User: The target is a bacterial histidine kinase/HSP90-like ATPase domain-containing protein.

Target sequence: MREQYAHFEATLENLEPIATFISTFFLQDSALSDEKINNFEVSVDEHISNLVEHALKDATDSMLTITCRDDSTKAQVIIADKTAGFDPRNYTVPDLNGKAIYEIPPGGFGNYFICELMDDVEYTHHPFVNNELILTVYKDQT

Starting minibinder: MSPEERRKANRQFRAEARAKLFEMVEAGSSREEYERYKDKVAAAGEKGVSPNAIKLVENLIDKIIAAL

In silico complex, binder last:
């Protein structure tokens, strides 16, 4: 297993440096397709955007830890933060038959993108202590 | 177009789509209004937006339409 991590302030300005960190890691010896690497970049973009827009209030620490992991069966990106948190798995496309339109939170559509692009999404919620989003892509069999 | 420029174009496109679709849901938009927006989304390739980004948004629009 190969692993690297880096720290970034949770800002929209850092989305590109974070995407570069991820792509640089997976372009070296991961055997991931460009599409799968891009899916990580999109999913991380969406999650960090949600944290910046919805989770920074009352946070005393806005630093992120981005960890990339690569092994023979899977690739993972882990986003750790100490904000209020934002669980992307709670997103559902609204069932407008009998449901109020206001049930979709402002960041909810970005969560659809994360769940659509990733093979697995795990989330641990410890607000203001340690929230962790684990994004997994399984490798193709040859 | 550089990979950085394409990521920026795709990011702007996704952000615009999220904001527009949220607005349309809050406004109680019709199926016909969602279909018209889907046609605009399909044309985003002219601005350098990747086909995969377009398809991702089109699939979201289809899921919203199905829930109407």
């Amino acid at each position: 297993m190969r692993e690297q991590y880096a720290h970034f302030e949770a800002t929209l300005e850092n989305l590109e440096p974070i995407a570069t960190f991820i792509s640089t890691f997976f372009l070296q010896d991961s055997a991931l397709s460009d599409e799968k690497i891009n899916n990580f970049e999109v999913s991380v973009d969406e999650h960090i955007s949600n944290l910046v827009e919805h989770a920074l209030k009352d946070a005393t620490d806005s630093m992120l830890t981005i960890t990339c992991r690569d092994d023979s069966t899977k690739a993972q990106v882990i986003i750790a933060d100490k904000t209020a948190g934002f669980d992307p798995r709670n997103y559902t496309v609204p069932d407008l038959n009998g449901k109020a339109i206001y049930e979709i939170p402002p960041g909810g559509f970005g969560n659809y993108f994360i769940c659509e692009l990733m093979d697995d999404v795990e989330y641990t919620h410890h607000p203001f202590v340690n929230n962790e989003l684990i994004l997994t892509v399984y490798k193709d069999q040859t | 177009m550089s990979p950085e420029e394409r990521r920026k174009a795709n990011r702007q496109f996704r952000a615009e789509a999220r904001a527009k679709l949220f607005e349309m849901v809050e406004a109680g938009s019709s199926r016909e209004e969602y279909e018209r927006y889907k046609d605009k989304v399909a044309a985003a390739g002219e601005k350098g937006v990747s086909p995969n980004a377009i398809k991702l948004v089109e699939n979201l629009i289809d899921k919203i339409i199905a829930a109407l």

Expert: Every structure and change in binding described here is a computer prediction, with nothing measured.

User: The first mutant is Leu60Pro, in the binder's third helix. Leu60 rests against the target's Phe109, Tyr112 and Phe113. What happens?

Expert: It is inferior by the score, so the starting design remains the current lead. No reliable binding pose emerges. Proline probably distorts the helix while removing a good partner for those aromatic rings.

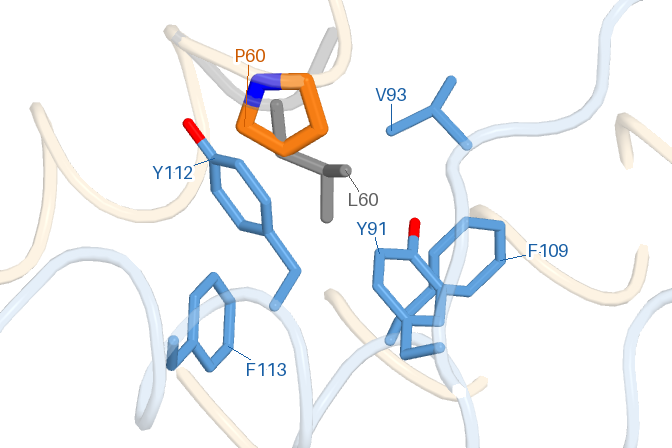
Leu60Pro is overlaid on the earlier pose near target Phe109, Tyr112 and Phe113, with the old side chain gray, the new one orange and target residues blue. Dashes in these pictures mark polar contacts in a single prediction; the text follows the consensus of the predictions, so the two can differ.

User: What about Arg7Asn with Val25Ser, both in the first helix? Arg7 forms salt bridges with the target's Glu16 and Glu41 and touches Ala19, while Val25 meets target Ile101.

Expert: The score rates the pair inferior, and it is dropped. Its placement on the target is uncertain. Losing either the positive charge or the nonpolar contact could be responsible.

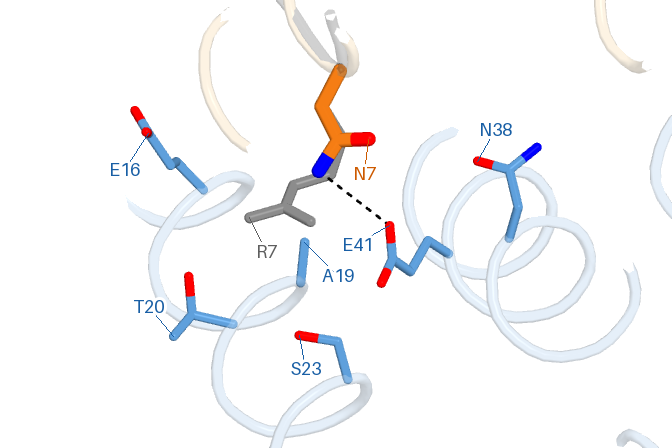
Arg7Asn is shown with target Glu16, Ala19 and Glu41.

User: And Leu60Glu, again beside the target's Phe109, Tyr112 and Phe113?

Expert: This mutant is inferior to the current lead, with no dependable pose. Glutamate suits helices but is costly to bury. Together with the proline result, that suggests this position needs a nonpolar side chain that also supports the helix.

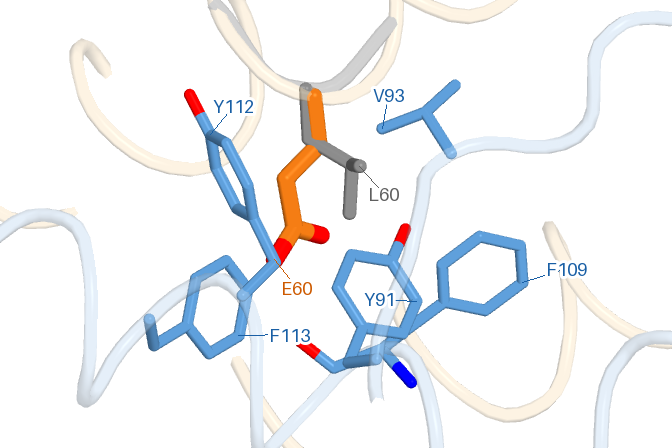
Leu60Glu is overlaid on the earlier pose beside target Phe109, Tyr112 and Phe113.

User: Next come Leu21Ile and Ala67Val. Leu21 leans on the target's Phe109, and Ala67, near the binder's end, grazes target Leu96.

Expert: The score is about level, so neither is kept. Ile21 still meets Phe109 and Val67 reaches target Ile101, while binder Val25 shifts from Ile101 to target Tyr102. The changes seem to trade one nonpolar contact for another.

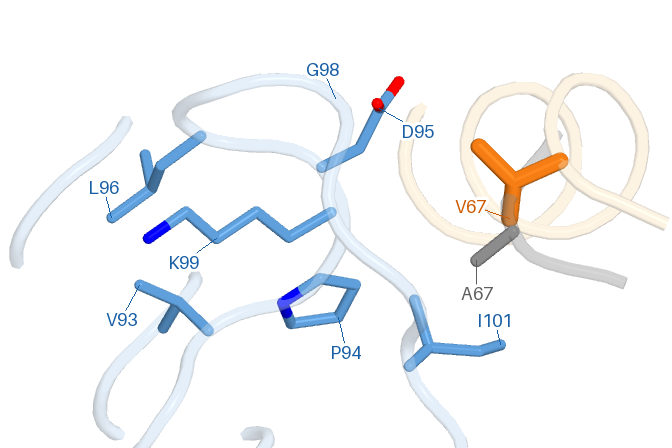
Ala67Val appears with target Leu96, Lys99 and Ile101.

User: How about Asn59Lys with Ile64Leu, in the third helix? Asn59 only brushes the target's Tyr112 and Glu116, and Ile64 sits against target Phe109.

Expert: Superior by the score, this mutant becomes the current lead. Lys59 forms a salt bridge with Glu116, and Leu64 keeps Phe109 while adding target Pro94. Either the charge pair or the extra packing could help, and this comparison cannot separate them.

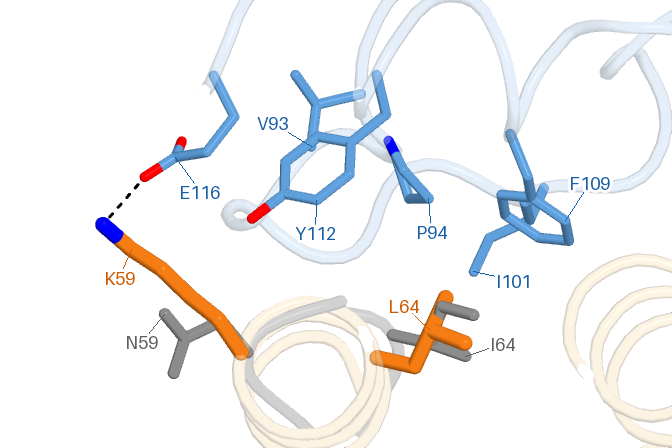
Ile64Leu and Asn59Lys are shown with target Pro94, Phe109, Tyr112 and Glu116.

User: Glu4, early in the first helix, lies against the target's Glu16. What does Glu4Lys do?

Expert: It is superior and is carried forward. Lys4 still touches Glu16, though without a salt bridge. The likely benefit is relief from the repulsion between two neighboring negative charges.

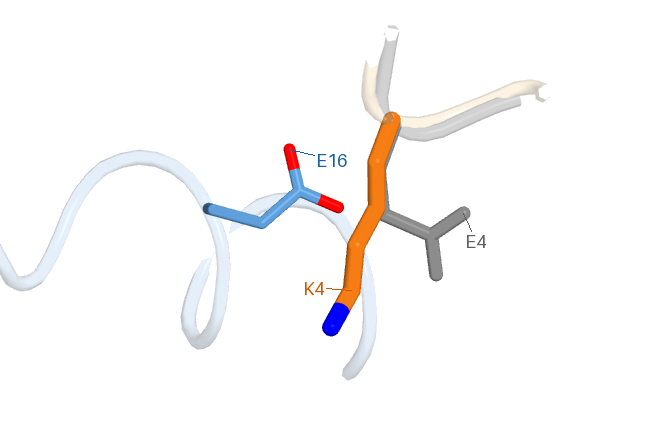
Glu4Lys is shown beside target Glu16.

User: Now Val25Met with Asn52Arg. In the current lead, Val25 has only a slight contact with target Phe109, as Asn52 does with target Glu35.

Expert: The pair is comparable by the score and is left behind. Met25 packs against Phe109 and target Ile101, and Arg52 against Glu35 without a salt bridge, but binder Lys59 loses its packing on target Glu116. Gains and losses may cancel.

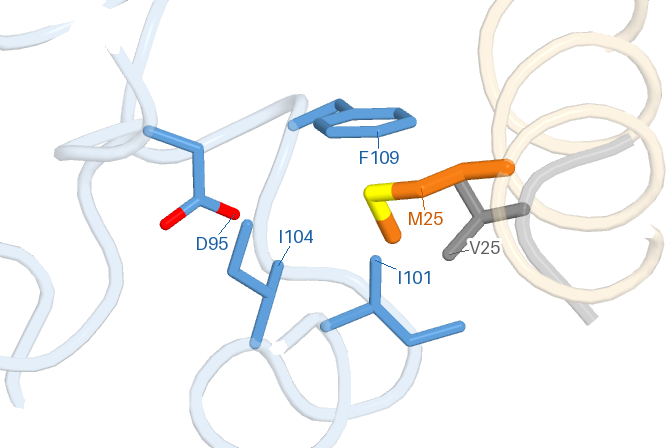
Val25Met is drawn with target Ile101, Ile104 and Phe109.

User: What of Leu21Thr, where the first helix presses on the target's Phe109?

Expert: That mutant is far inferior, and leucine stays. Thr21 still touches the ring, so the contacts alone do not explain the drop. Isoleucine, also branched near the backbone, was tolerated alongside Ala67Val, which points to threonine's smaller size and polar hydroxyl as the problem.

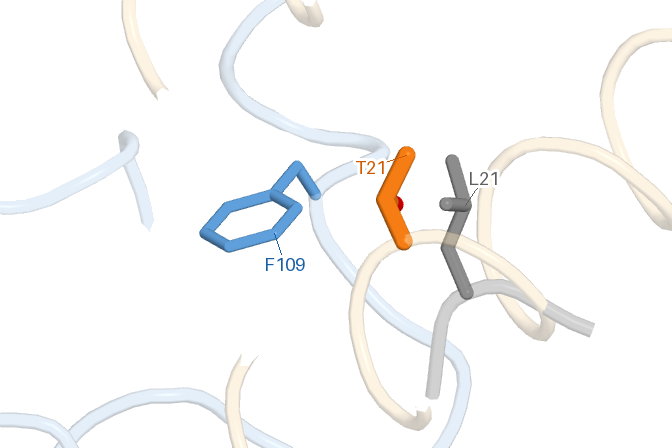
Leu21Thr is shown next to target Phe109.

User: Suppose Leu64Ile restores the original residue. Leu64 currently rests on target Phe109.

Expert: The score hardly moves, and the current lead keeps leucine. Ile64 meets the same ring, so either isomer seems to serve. This suggests that Asn59Lys supplied most of the earlier joint gain.

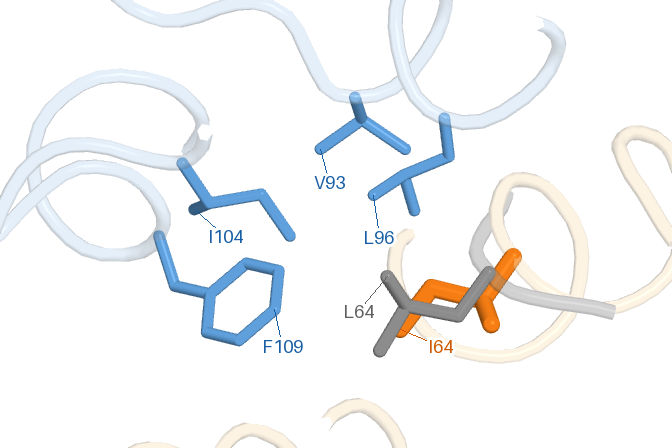
Leu64Ile appears with target Val93, Leu96 and Phe109.

User: Then there is Arg11Ser with Val25Ile. Arg11 touches the target's Leu15 and forms a salt bridge with its Asp45, while Val25 skims target Phe109.

Expert: By the score this is inferior by a wide margin, and it is discarded. Ser11 scarcely reaches Asp45, whereas Ile25 contacts target Leu96, Ile101 and Phe109. The lost arginine is the likelier cause, although neither change is tested alone.

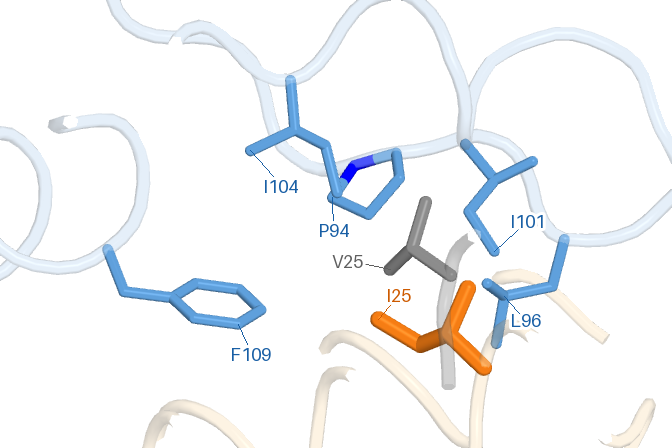
Val25Ile is shown among target Leu96, Ile101 and Phe109.

User: How do Ala9Val and Phe22Gln fare? Both are in the first helix, where Ala9 has no steady target contact and Phe22 lies against target Phe109.

Expert: They make a superior mutant, the new current lead. Val9 also lacks a steady contact, and Gln22 still lies against Phe109. The contacts do not explain the gain or assign it to either change, but position 22 apparently needs no aromatic ring.

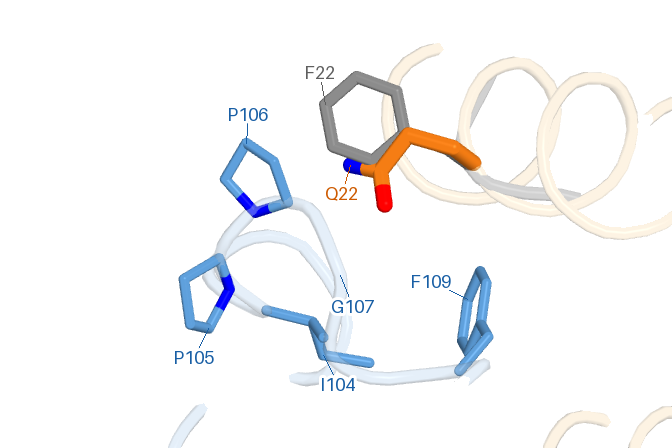
Phe22Gln is drawn with target Ile104, Pro106 and Phe109.

User: Lys63, in the third helix, touches the target's Val93 and Tyr112. What about reversing its charge with Lys63Glu?

Expert: It comes out roughly even, so lysine stays. Glu63 keeps both contacts, and binder Arg7 gains a hydrogen bond to target Thr20. Packing by the side chain's carbon stem may matter more here than charge.

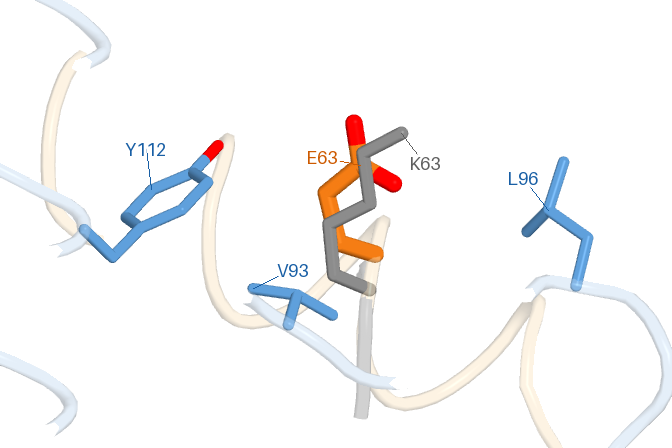
Lys63Glu is shown with target Val93, Leu96 and Tyr112.

User: Consider Arg14Lys with Val57Ala. Arg14, in the first helix, packs against the target's Val42 and Phe113 and forms salt bridges with its Asp45 and Glu46. Val57, in the third, lightly touches Phe113.

Expert: The score places this far below the current lead, an inferior mutant with no trustworthy pose. Both changes trim side chains facing Phe113, so poorer packing is plausible, though either could dominate. Keeping the positive charge does not rescue the pair.

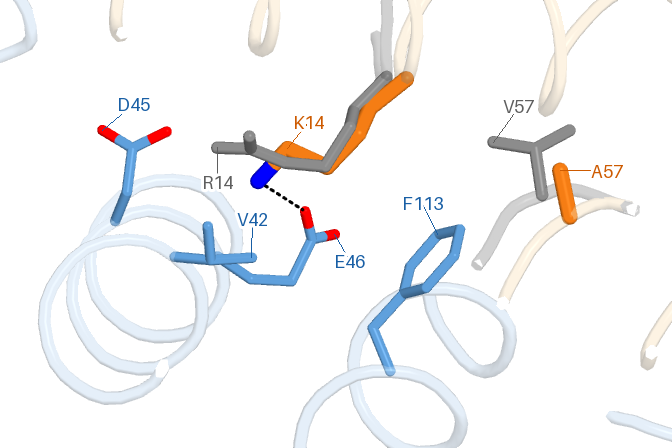
Arg14Lys and Val57Ala appear with target Val42, Asp45, Glu46 and Phe113.

User: And Arg14Phe alone, at that same spot among the target's Val42, Asp45, Glu46 and Phe113?

Expert: It proves superior and becomes the current lead. Phe14 gives up both salt bridges but packs against Val42, Phe113 and target Leu117, suggesting that filling this nonpolar patch matters more than charge. The pose also shifts, which may contribute. Binder Lys4 leaves target Glu16, and binder Arg7 trades target Glu16 and Ala19 for a salt bridge with Asp34 and a backbone hydrogen bond with Asn38.

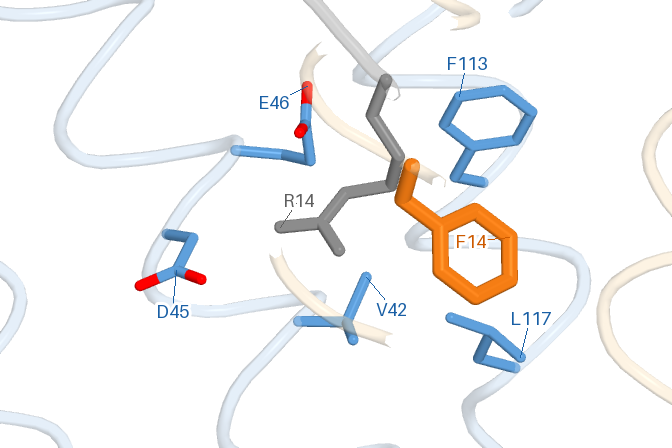
Arg14Phe is shown with target Val42, Asp45, Glu46, Phe113 and Leu117.

User: Val57 now sits against the target's Phe113. What does Val57Tyr do?

Expert: It is much inferior by the score, so valine stays. Tyr57 still contacts Phe113, but neighboring binder Leu56 loses target Tyr112. The bulky ring probably crowds a closely fitted area.

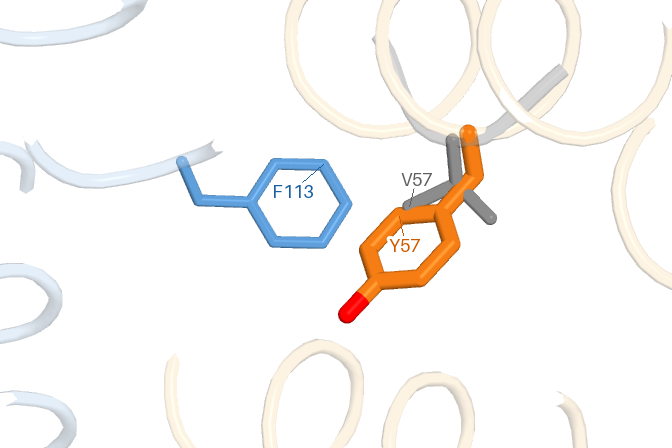
Val57Tyr is drawn beside target Phe113.

User: What about Pro3Asn with Ala67Glu, at opposite ends of the binder? Pro3 grazes the target's Asp34, and Ala67 its Lys99 and Ile101.

Expert: The score is essentially unchanged, and neither is adopted. Asn3 packs against Asp34, while Glu67 meets target Pro94 and Asp95 and hydrogen bonds to the backbone of target Leu96. Binder Val25 and Leu64 both lose Ile101, perhaps offsetting those additions.

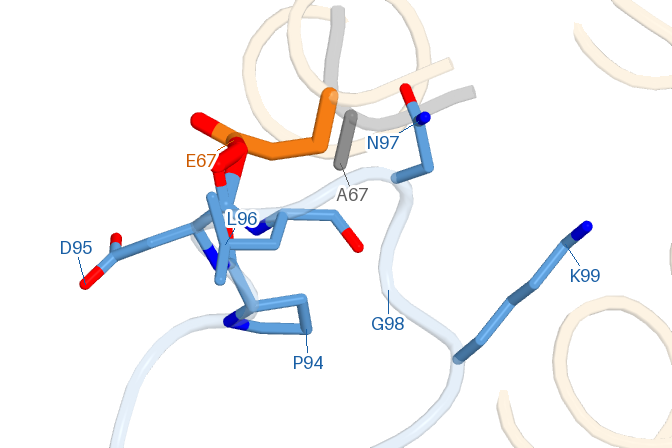
Ala67Glu is shown with target Pro94, Asp95, Leu96 and Lys99.

User: Which design is best overall?

Expert: The current lead, carrying Glu4Lys, Ala9Val, Arg14Phe, Phe22Gln, Asn59Lys and Ile64Leu. It is far superior to the start by the score, and its interface is predicted with confidence.

Final sequence: MSPKERRKVNRQFFAEARAKLQEMVEAGSSREEYERYKDKVAAAGEKGVSPNAIKLVEKLIDKLIAAL

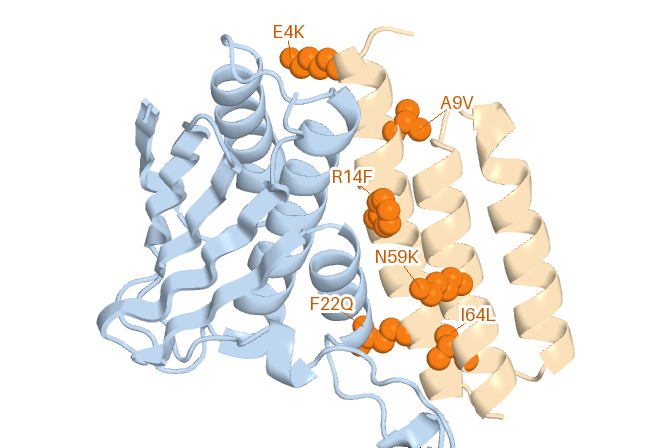
The whole final complex shows the target in pale blue, the binder in pale orange and the side chains that differ from the start as orange spheres.

User: What does this target want from a binder?

Expert: The predictions favor nonpolar cover over the target's Phe109, Tyr112, Phe113 and Leu117, supplied by the binder's first and third helices. Binder position 14 does best with phenylalanine among the residues tried. Positions 21 and 64 suit leucine or isoleucine, position 60 leucine, and position 57 a compact valine. Binder Leu56 and Val25 extend this surface, though neither is tested alone.

Beside it, the target's acidic residues appear to favor positive partners. In the final model, binder Arg7 pairs with target Asp34 and Glu41, Arg11 with Glu16 and Asp45, and Arg18 with Glu46, although their individual contributions are not isolated. Lysine is favored at binder position 4 and probably at 59, but neither holds a steady contact in the final pose.

The predictions argue against proline or glutamate at binder position 60, threonine at 21, tyrosine at 57, a negative charge facing target Glu16 and, less certainly, shortening Arg7 or Arg11. Extra contacts at the binder's ends bring no predicted gain in the combinations tried.